Replacements in a minibinder designed against a Parabasalia TPR protein

The target is a tetratricopeptide repeat (TPR) domain-containing protein from Parabasalia, and the sequence used may represent only one domain of it.

Target sequence: MSMEQILENKNKGNEFYKQKQYEEARDTYTEAIVDAEQENSGCDNVTKSILYGNRAACFVALELPELCISDCNKSLEYQPNYTKVRLRKFWALRKVQKYNEALEEIKKAIEEDPSVETTHAKEYEECKKEAAEETEKLKTEAIGQLKDLGNKFLGLFGLSTDNFKLQQNENGGYNVQFQK

Starting binder, 68 residues in three helices: SFRALVDLFARRAERARGDEDAAARAFEAYLELVDFVINDDDDDDDSGLDRMRRIERYAEELLRRLDR

Computed backbone of the complex, before any changes:
């Protein structure tokens, strides 16, 4: 397939996208992608990146965040500093409740283009709160798993809470010490 | 992945049945992990992913100590 046909389908997909024909745009970009990924297509990495990034935009509009993430990743493989696509990935990660991953993406977008901190200030602050809540859930789950493990130790060895001494350290935290 | 590390600690505890010194070592490593998880209270400069990675790395180190 020729580079001319790839670019023609890219432009046709853009026209469908402008008309809000997102399924048609998706399918047209897909045709261009299949051709671009042929070994002897002559298609450059920037064009491949744009094709995947444009199809990711279709998936944003179609509210298909998992497919959006997949295409954003392919786009970023070809063009690692493609801030527009990184922000689409950020949106999609929030939709699937992967808030700490989303926070990493917007931080990297801000490194690439500092204006993102202003233009996406609300989303950034929301994501910080979402990620903090996700982190607290992960910590709570870890503590629960450790409590279960502690109960296994008590069951296996006949230990009790009396075998353990809780001491406050100099920093206001706690040290736990085994006493027989 | 943290669940997998906890399961490995549980297996170490099972292997220490009937060996008081091994049991004490295993339980002291468990207590060090509990202390680390409770006191790993960094500010909002670190991501939650970074905190979990640190906890998992520490758990792996403790398991390596038990295998010596």
């Amino acid at each position: 397939m020729s580079m001319e046909q790839i670019l023609e389908n890219k432009n046709k997909g853009n026209e469908f996208y402008k008309q809000k024909q997102y399924e048609e745009a998706r399918d047209t970009y897909t045709e261009a992608i299949v051709d671009a990924e042929q070994e002897n297509s002559g298609c450059d990495n920037v064009t491949k990146s744009i094709l995947y990034g444009n199809r990711a935009a279709c998936f944003v509009a179609l509210e298909l965040p998992e497919l959006c993430i997949s295409d954003c990743n392919k786009s970023l493989e070809y063009q690692p500093n493609y801030t527009k696509v990184r922000l689409r990935k950020f949106w999609a990660l929030r939709k699937v409740q992967k808030y700490n991953e989303a926070l990493e993406e917007i931080k990297k977008a801000i490194e690439e283009d500092p204006s993102v901190e202003t233009t996406h200030a609300k989303e950034y602050e929301e994501c910080k709160k979402e990620a903090a809540e996700e982190t607290e859930k992960l910590k709570t789950e870890a503590i629960g798993q450790l409590k279960d493990l502690g109960n296994k130790f008590l069951g296996l060895f006949g230990l009790s809470t009396d075998n353990f001494k809780l001491q406050q350290n100099e920093n206001g935290g706690y040290n736990v010490q085994f006493q027989k | 992945s943290f669940r997998a590390l906890v399961d490995l600690f549980a297996r170490r505890a099972e292997r220490a049945r009937g060996d008081e010194d091994a049991a004490a070592r295993a339980f002291e490593a468990y207590l060090e992990l509990v202390d680390f998880v409770i006191n790993d209270d960094d500010d909002d400069d670190d991501s939650g992913l970074d905190r979990m990675r640190r906890i998992e790395r520490y758990a792996e180190e403790l398991l390596r100590r038990l295998d010596r």

The target's site comprised a polar helical patch (N100 to K107), a helical stretch rich in hydrophobic residues and lysines (T135 to F157), and strands bearing F164, Y174, V176 and F178. All structures were generated by a model and all binding effects were predicted from them, so nothing here was measured.

Each mutant was made from, and compared with, the best design at that point, called the baseline. Replacements always refer to the binder.

1. R53F removed a helix 3 arginine that formed a salt bridge with target E104. The predicted effect was negative. F53 found no stable partner, and the binder's E14 and N39 lost contacts elsewhere. An aromatic ring cannot pair with a carboxylate, which probably explains the cost.

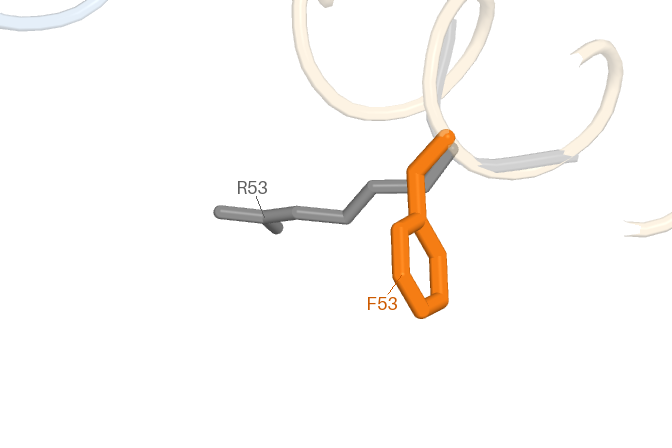
R53F, with the old binder overlaid on the new pose and no target residue near enough to draw; close-ups show old side chains in gray, new ones in orange and target residues in blue. Dashes in these pictures mark polar contacts in a single prediction; the text follows the consensus of the predictions, so the two can differ.

2. A26T enlarged a helix 2 alanine that lay against target F153. Predicted affinity was essentially unchanged, and the baseline was kept. T26 touched the same ring, suggesting room for a slightly larger side chain but no reward for it.

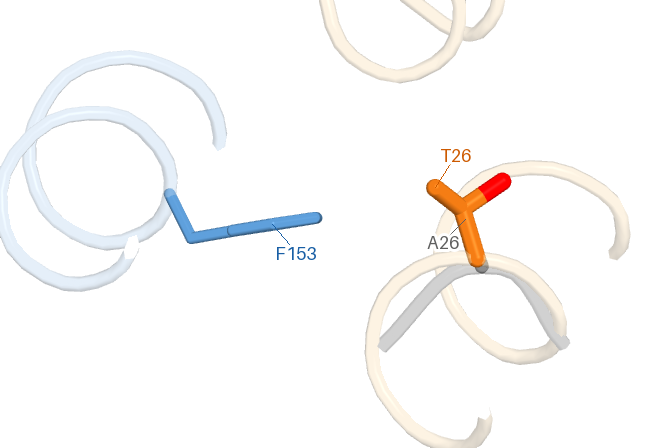
A26T beside target F153.

3. L49D put an acid in place of a helix 3 leucine that packed against target N100, E101 and E104. Predicted affinity decreased sharply, and the binder could not be placed reliably. Leucine can cover the nonpolar parts of these side chains, whereas aspartate would probably be repelled by the glutamates.

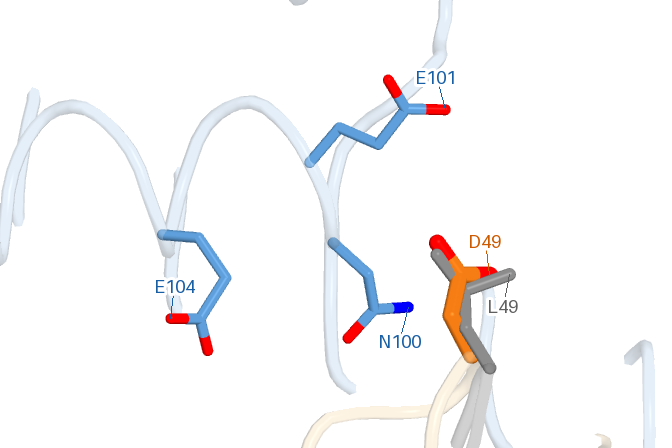
L49D with target N100, E101 and E104.

4. R17P altered the loop after helix 1, where the arginine only grazed target L156 and F157. The mutant scored below the baseline, with an uncertain binding mode. So little contact hardly explains the loss, but proline restricts the backbone and may have distorted the turn.

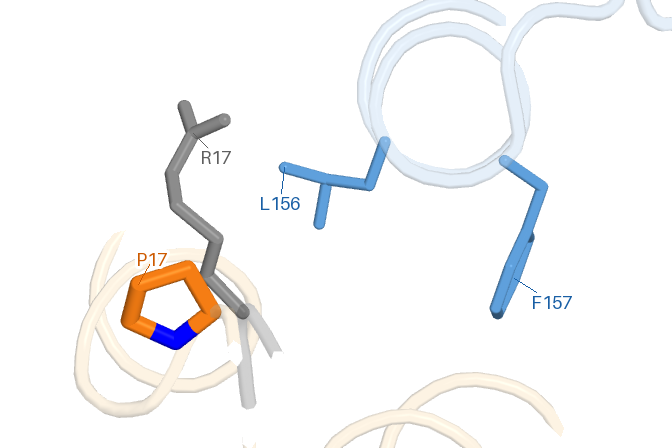
R17P near target L156 and F157.

5. A23F/L33V changed two helix 2 residues, which rested on target F157 and L146, respectively. The predicted effect was negative, and no dependable pose emerged. Phenylalanine may have crowded a space suited to alanine, or valine may have fallen short of L146; the two effects could not be separated.

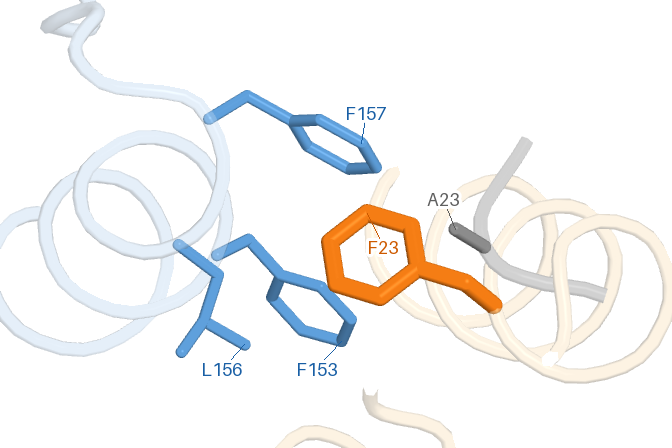
A23F with target F153, L156 and F157.

6. E14D/D45Q shortened a helix 1 glutamate that touched target L156 and neutralized a loop aspartate with no consistent partner. The mutant scored level with the baseline and was not retained. D14 left L156 for a salt bridge with target K152, while Q45 remained unengaged. An exposed ion pair competes with water and may have only offset the lost packing.

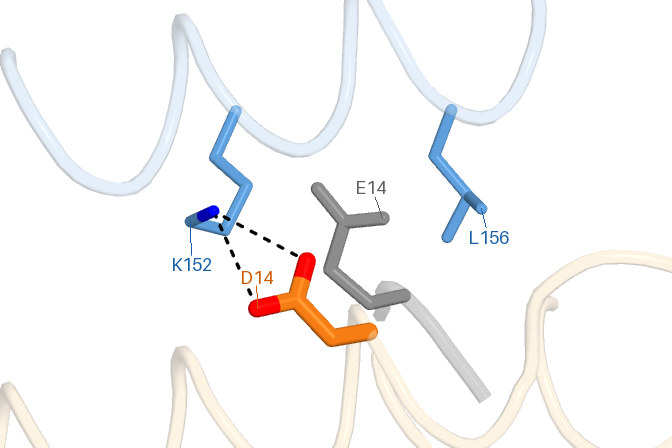
E14D with target K152 and L156.

7. G48Y/L49D replaced both the helix 3 glycine whose backbone hydrogen-bonded to target N100 and the adjacent leucine on N100, E101 and E104. Predicted affinity fell steeply, and the model gave no trustworthy arrangement. L49D had done similar damage alone, so tyrosine offered no evident rescue and its own effect remained unknown.

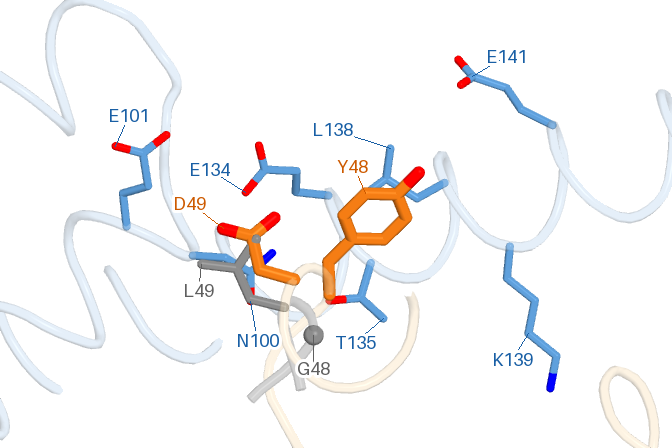
G48Y/L49D overlaid on the earlier design's pose, with target residues including N100, E101, T135 and L138.

8. V6P/L33N changed a helix 1 valine lying on target Q145 and L149, along with the helix 2 leucine on L146. The predicted effect was strongly negative, and the pose was unresolved. Proline interrupts helical hydrogen bonding, and asparagine brings a polar amide to a nonpolar surface. Either could have been responsible.

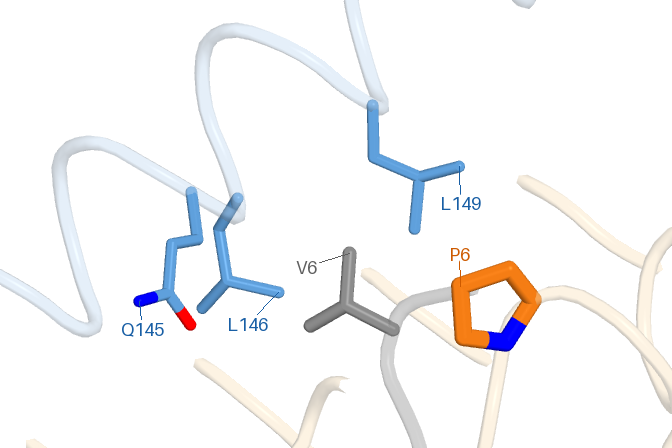
V6P overlaid on the earlier design's pose, with target Q145, L146 and L149.

9. S47T/I55W altered a loop serine that just brushed target N100 and a helix 3 isoleucine with no lasting target contact. Predicted affinity increased, and this mutant became the baseline. T47 packed against target L103 and E104 and hydrogen-bonded to E104, while W55 reached K139 and A142. The backbone of binder D45 also gained a hydrogen bond to target K107. Threonine adds a methyl group while keeping a hydroxyl, and tryptophan's broad ring can cover the hydrocarbon part of a lysine. Both plausibly helped, but neither was tested alone.

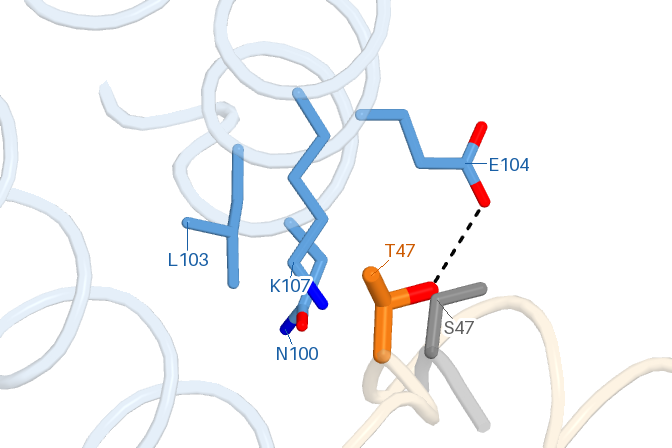
S47T with target N100, L103, E104 and K107.

10. L33F/R53Y placed aromatic rings at the helix 2 contact with target L146 and the helix 3 salt bridge to E104. The mutant scored far below the baseline and could not be positioned with confidence. As with R53F, losing the positive charge probably hurt, and a bulkier residue at 33 may have added crowding.

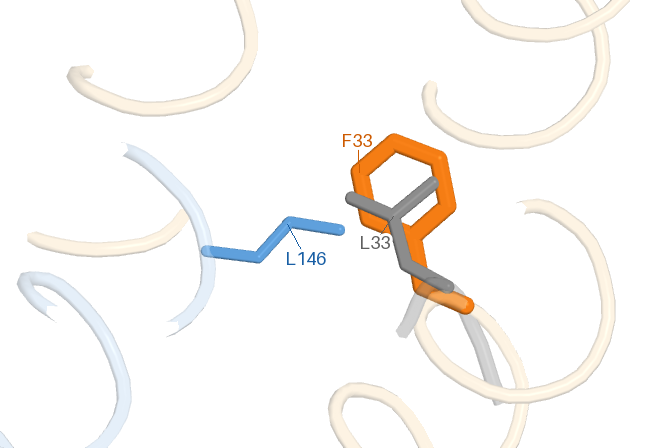
L33F beside target L146.

11. R51M removed a helix 3 arginine that sat close to the like-charged target K139. The predicted effect was positive, and the replacement joined S47T/I55W in the baseline. M51 packed on target T135 and K139, and binder D42 formed a salt bridge with that lysine. Methionine probably relieved the repulsion while supplying a long, flexible nonpolar chain, leaving K139 freer to pair with an acid.

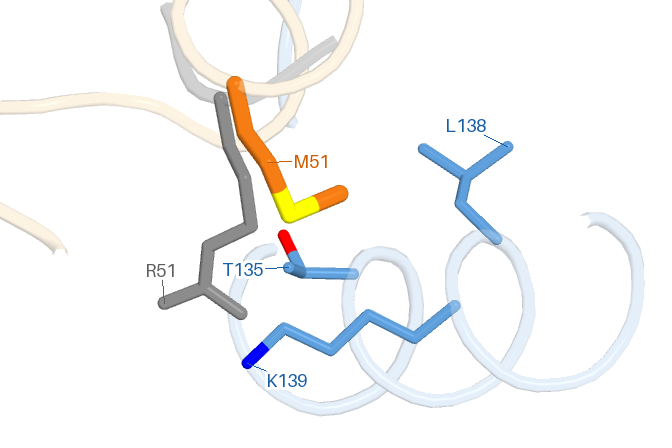
R51M with target T135, L138 and K139.

12. V37G stripped the side chain from a helix 2 valine that contacted target L146. A large decrease in predicted affinity followed. G37 no longer held the target, and the binder's distant A13 and A16 came away from target F157, although some other contacts appeared. Glycine probably left a hydrophobic gap and loosened the helix.

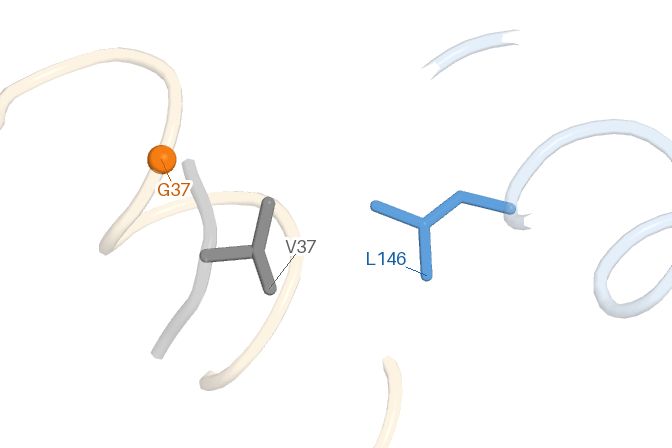
V37G beside target L146.

13. L49S substituted a small polar residue for the leucine on target N100, E101 and E104. The mutant scored below the baseline. S49 made only glancing contact with these residues. Because serine is uncharged, the result suggested that leucine's packing mattered in itself, beyond avoiding the repulsion expected of aspartate.

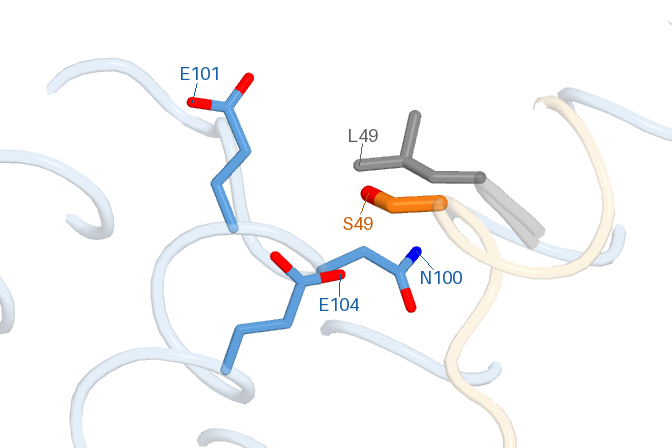
L49S with target N100, E101 and E104.

14. L31A trimmed a helix 2 leucine that lay on the target's strand residues F164 and V176. The predicted effect was neutral, so the baseline stood. A31 kept only a faint contact with V176. This packing evidently contributed little, despite its favorable hydrophobic chemistry.

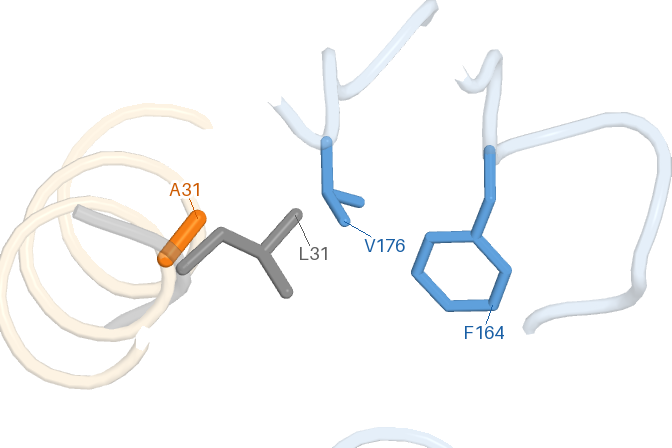
L31A with target F164 and V176.

15. L49I exchanged the leucine against target N100, E101 and E104 for its isomer. Predicted affinity decreased. I49 touched the same residues, so local contacts did not explain the result, but the binder's A13 and A16 lost target F157 and A24 lost F178. Isoleucine branches closer to the backbone and may have shifted how the binder sat.

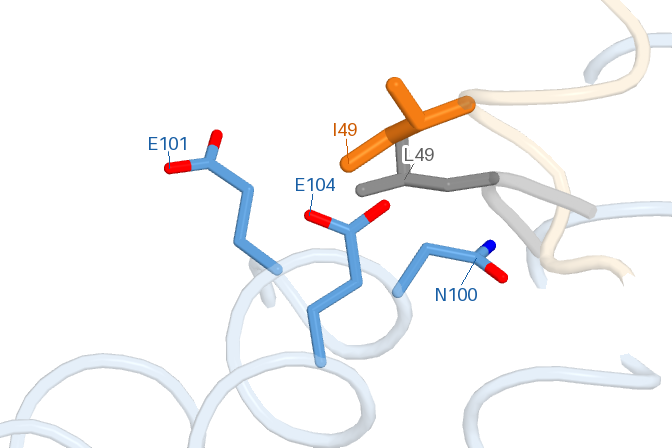
L49I with target N100, E101 and E104.

16. F2M/L31D replaced a helix 1 phenylalanine on target A142 and L146, together with the leucine on F164 and V176. The predicted effect was negative. M2 retained only L146, D31 had no persistent contact, and new contacts with target Y174 came with losses at F157 and F178. Since L31A had been tolerated, the smaller footprint at position 2 or a charge facing the hydrophobic strands was a likelier cause than the loss of leucine itself.

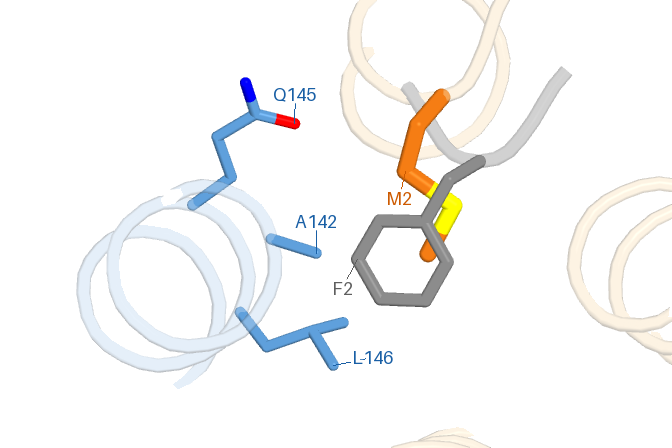
F2M with target A142, Q145 and L146.

17. A16I/G48L enlarged a helix 1 alanine touching target F157 and the glycine hydrogen-bonded to N100. The mutant scored far below the baseline. I16 still met F157, and L48 packed on N100 and L138, but backbone hydrogen bonds were lost between binder 48 and target N100, binder Y30 and target G150, and binder D45 and target K107. The added bulk may have pushed the binder out of register, though neither replacement could be singled out.

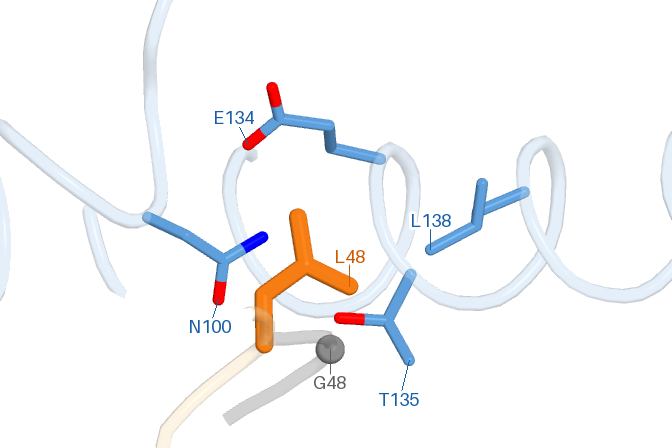
G48L with target N100, E134, T135 and L138.

18. V6Y introduced a large aromatic side chain where the helix 1 valine met target Q145 and L149. Predicted affinity dropped markedly. Y6 kept those partners and added target D148, but binder R3 lost Q145 and M52 lost L138. The ring may have been too large for the position, disturbing the fit elsewhere despite its wider reach.

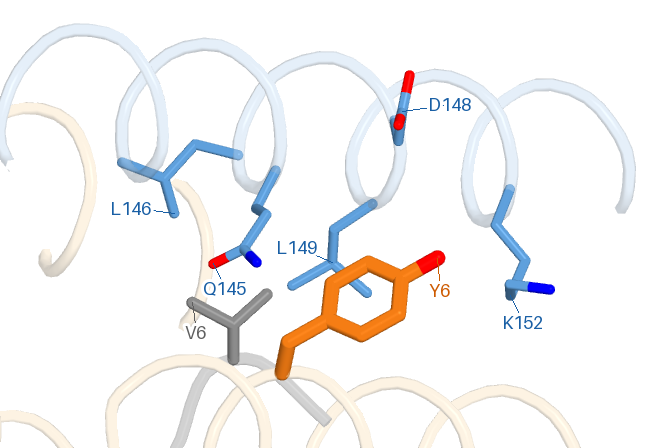
V6Y with target Q145, L146, D148, L149 and K152.

The best design overall was S47T/R51M/I55W. Its predicted binding was far better than that of the starting design, and its interface was modelled with confidence.

Final sequence: SFRALVDLFARRAERARGDEDAAARAFEAYLELVDFVINDDDDDDDTGLDMMRRWERYAEELLRRLDR

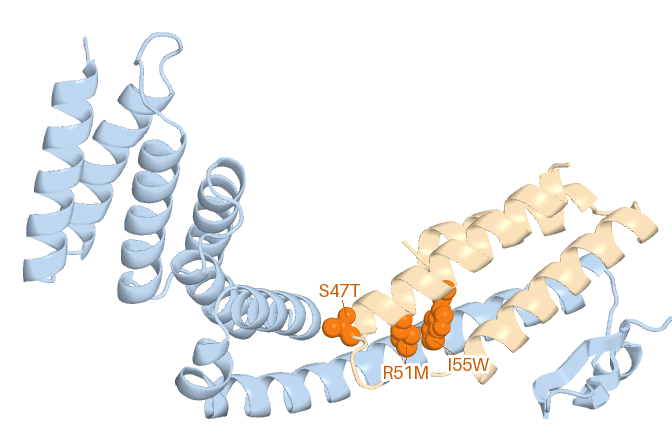
The final complex, with the target in pale blue, the binder in pale orange and side chains that differ from the start as orange spheres.

For this target, the predictions favored close hydrophobic packing around L146, L149, F153 and F157. The binder supplied it through F2, V6, F9, F27, Y30, L33, V34 and V37, with alanines at the F153 and F157 end, and Y30 also hydrogen-bonded to the target backbone at L146 and G150. Single replacements supported a compact nonpolar residue at 6 and a retained side chain at 37, whereas 26 and 31 tolerated modest changes. Positions 9, 27, 30 and 34 were never varied.

Along helix 3 and the preceding loop, the predictions favored leucine specifically at 49, arginine at 53 opposite target E104, and uncharged methionine at 51 beside target K139. Threonine at 47 and tryptophan at 55 were favored as a pair. They disfavored an acid facing the target's glutamates, a positive charge next to K139, proline at 17, glycine at 37 and tyrosine at 6. Changes at 2 and 33, and added bulk at 16, 23 and 48, also appeared unfavorable, but were seen only in double mutants.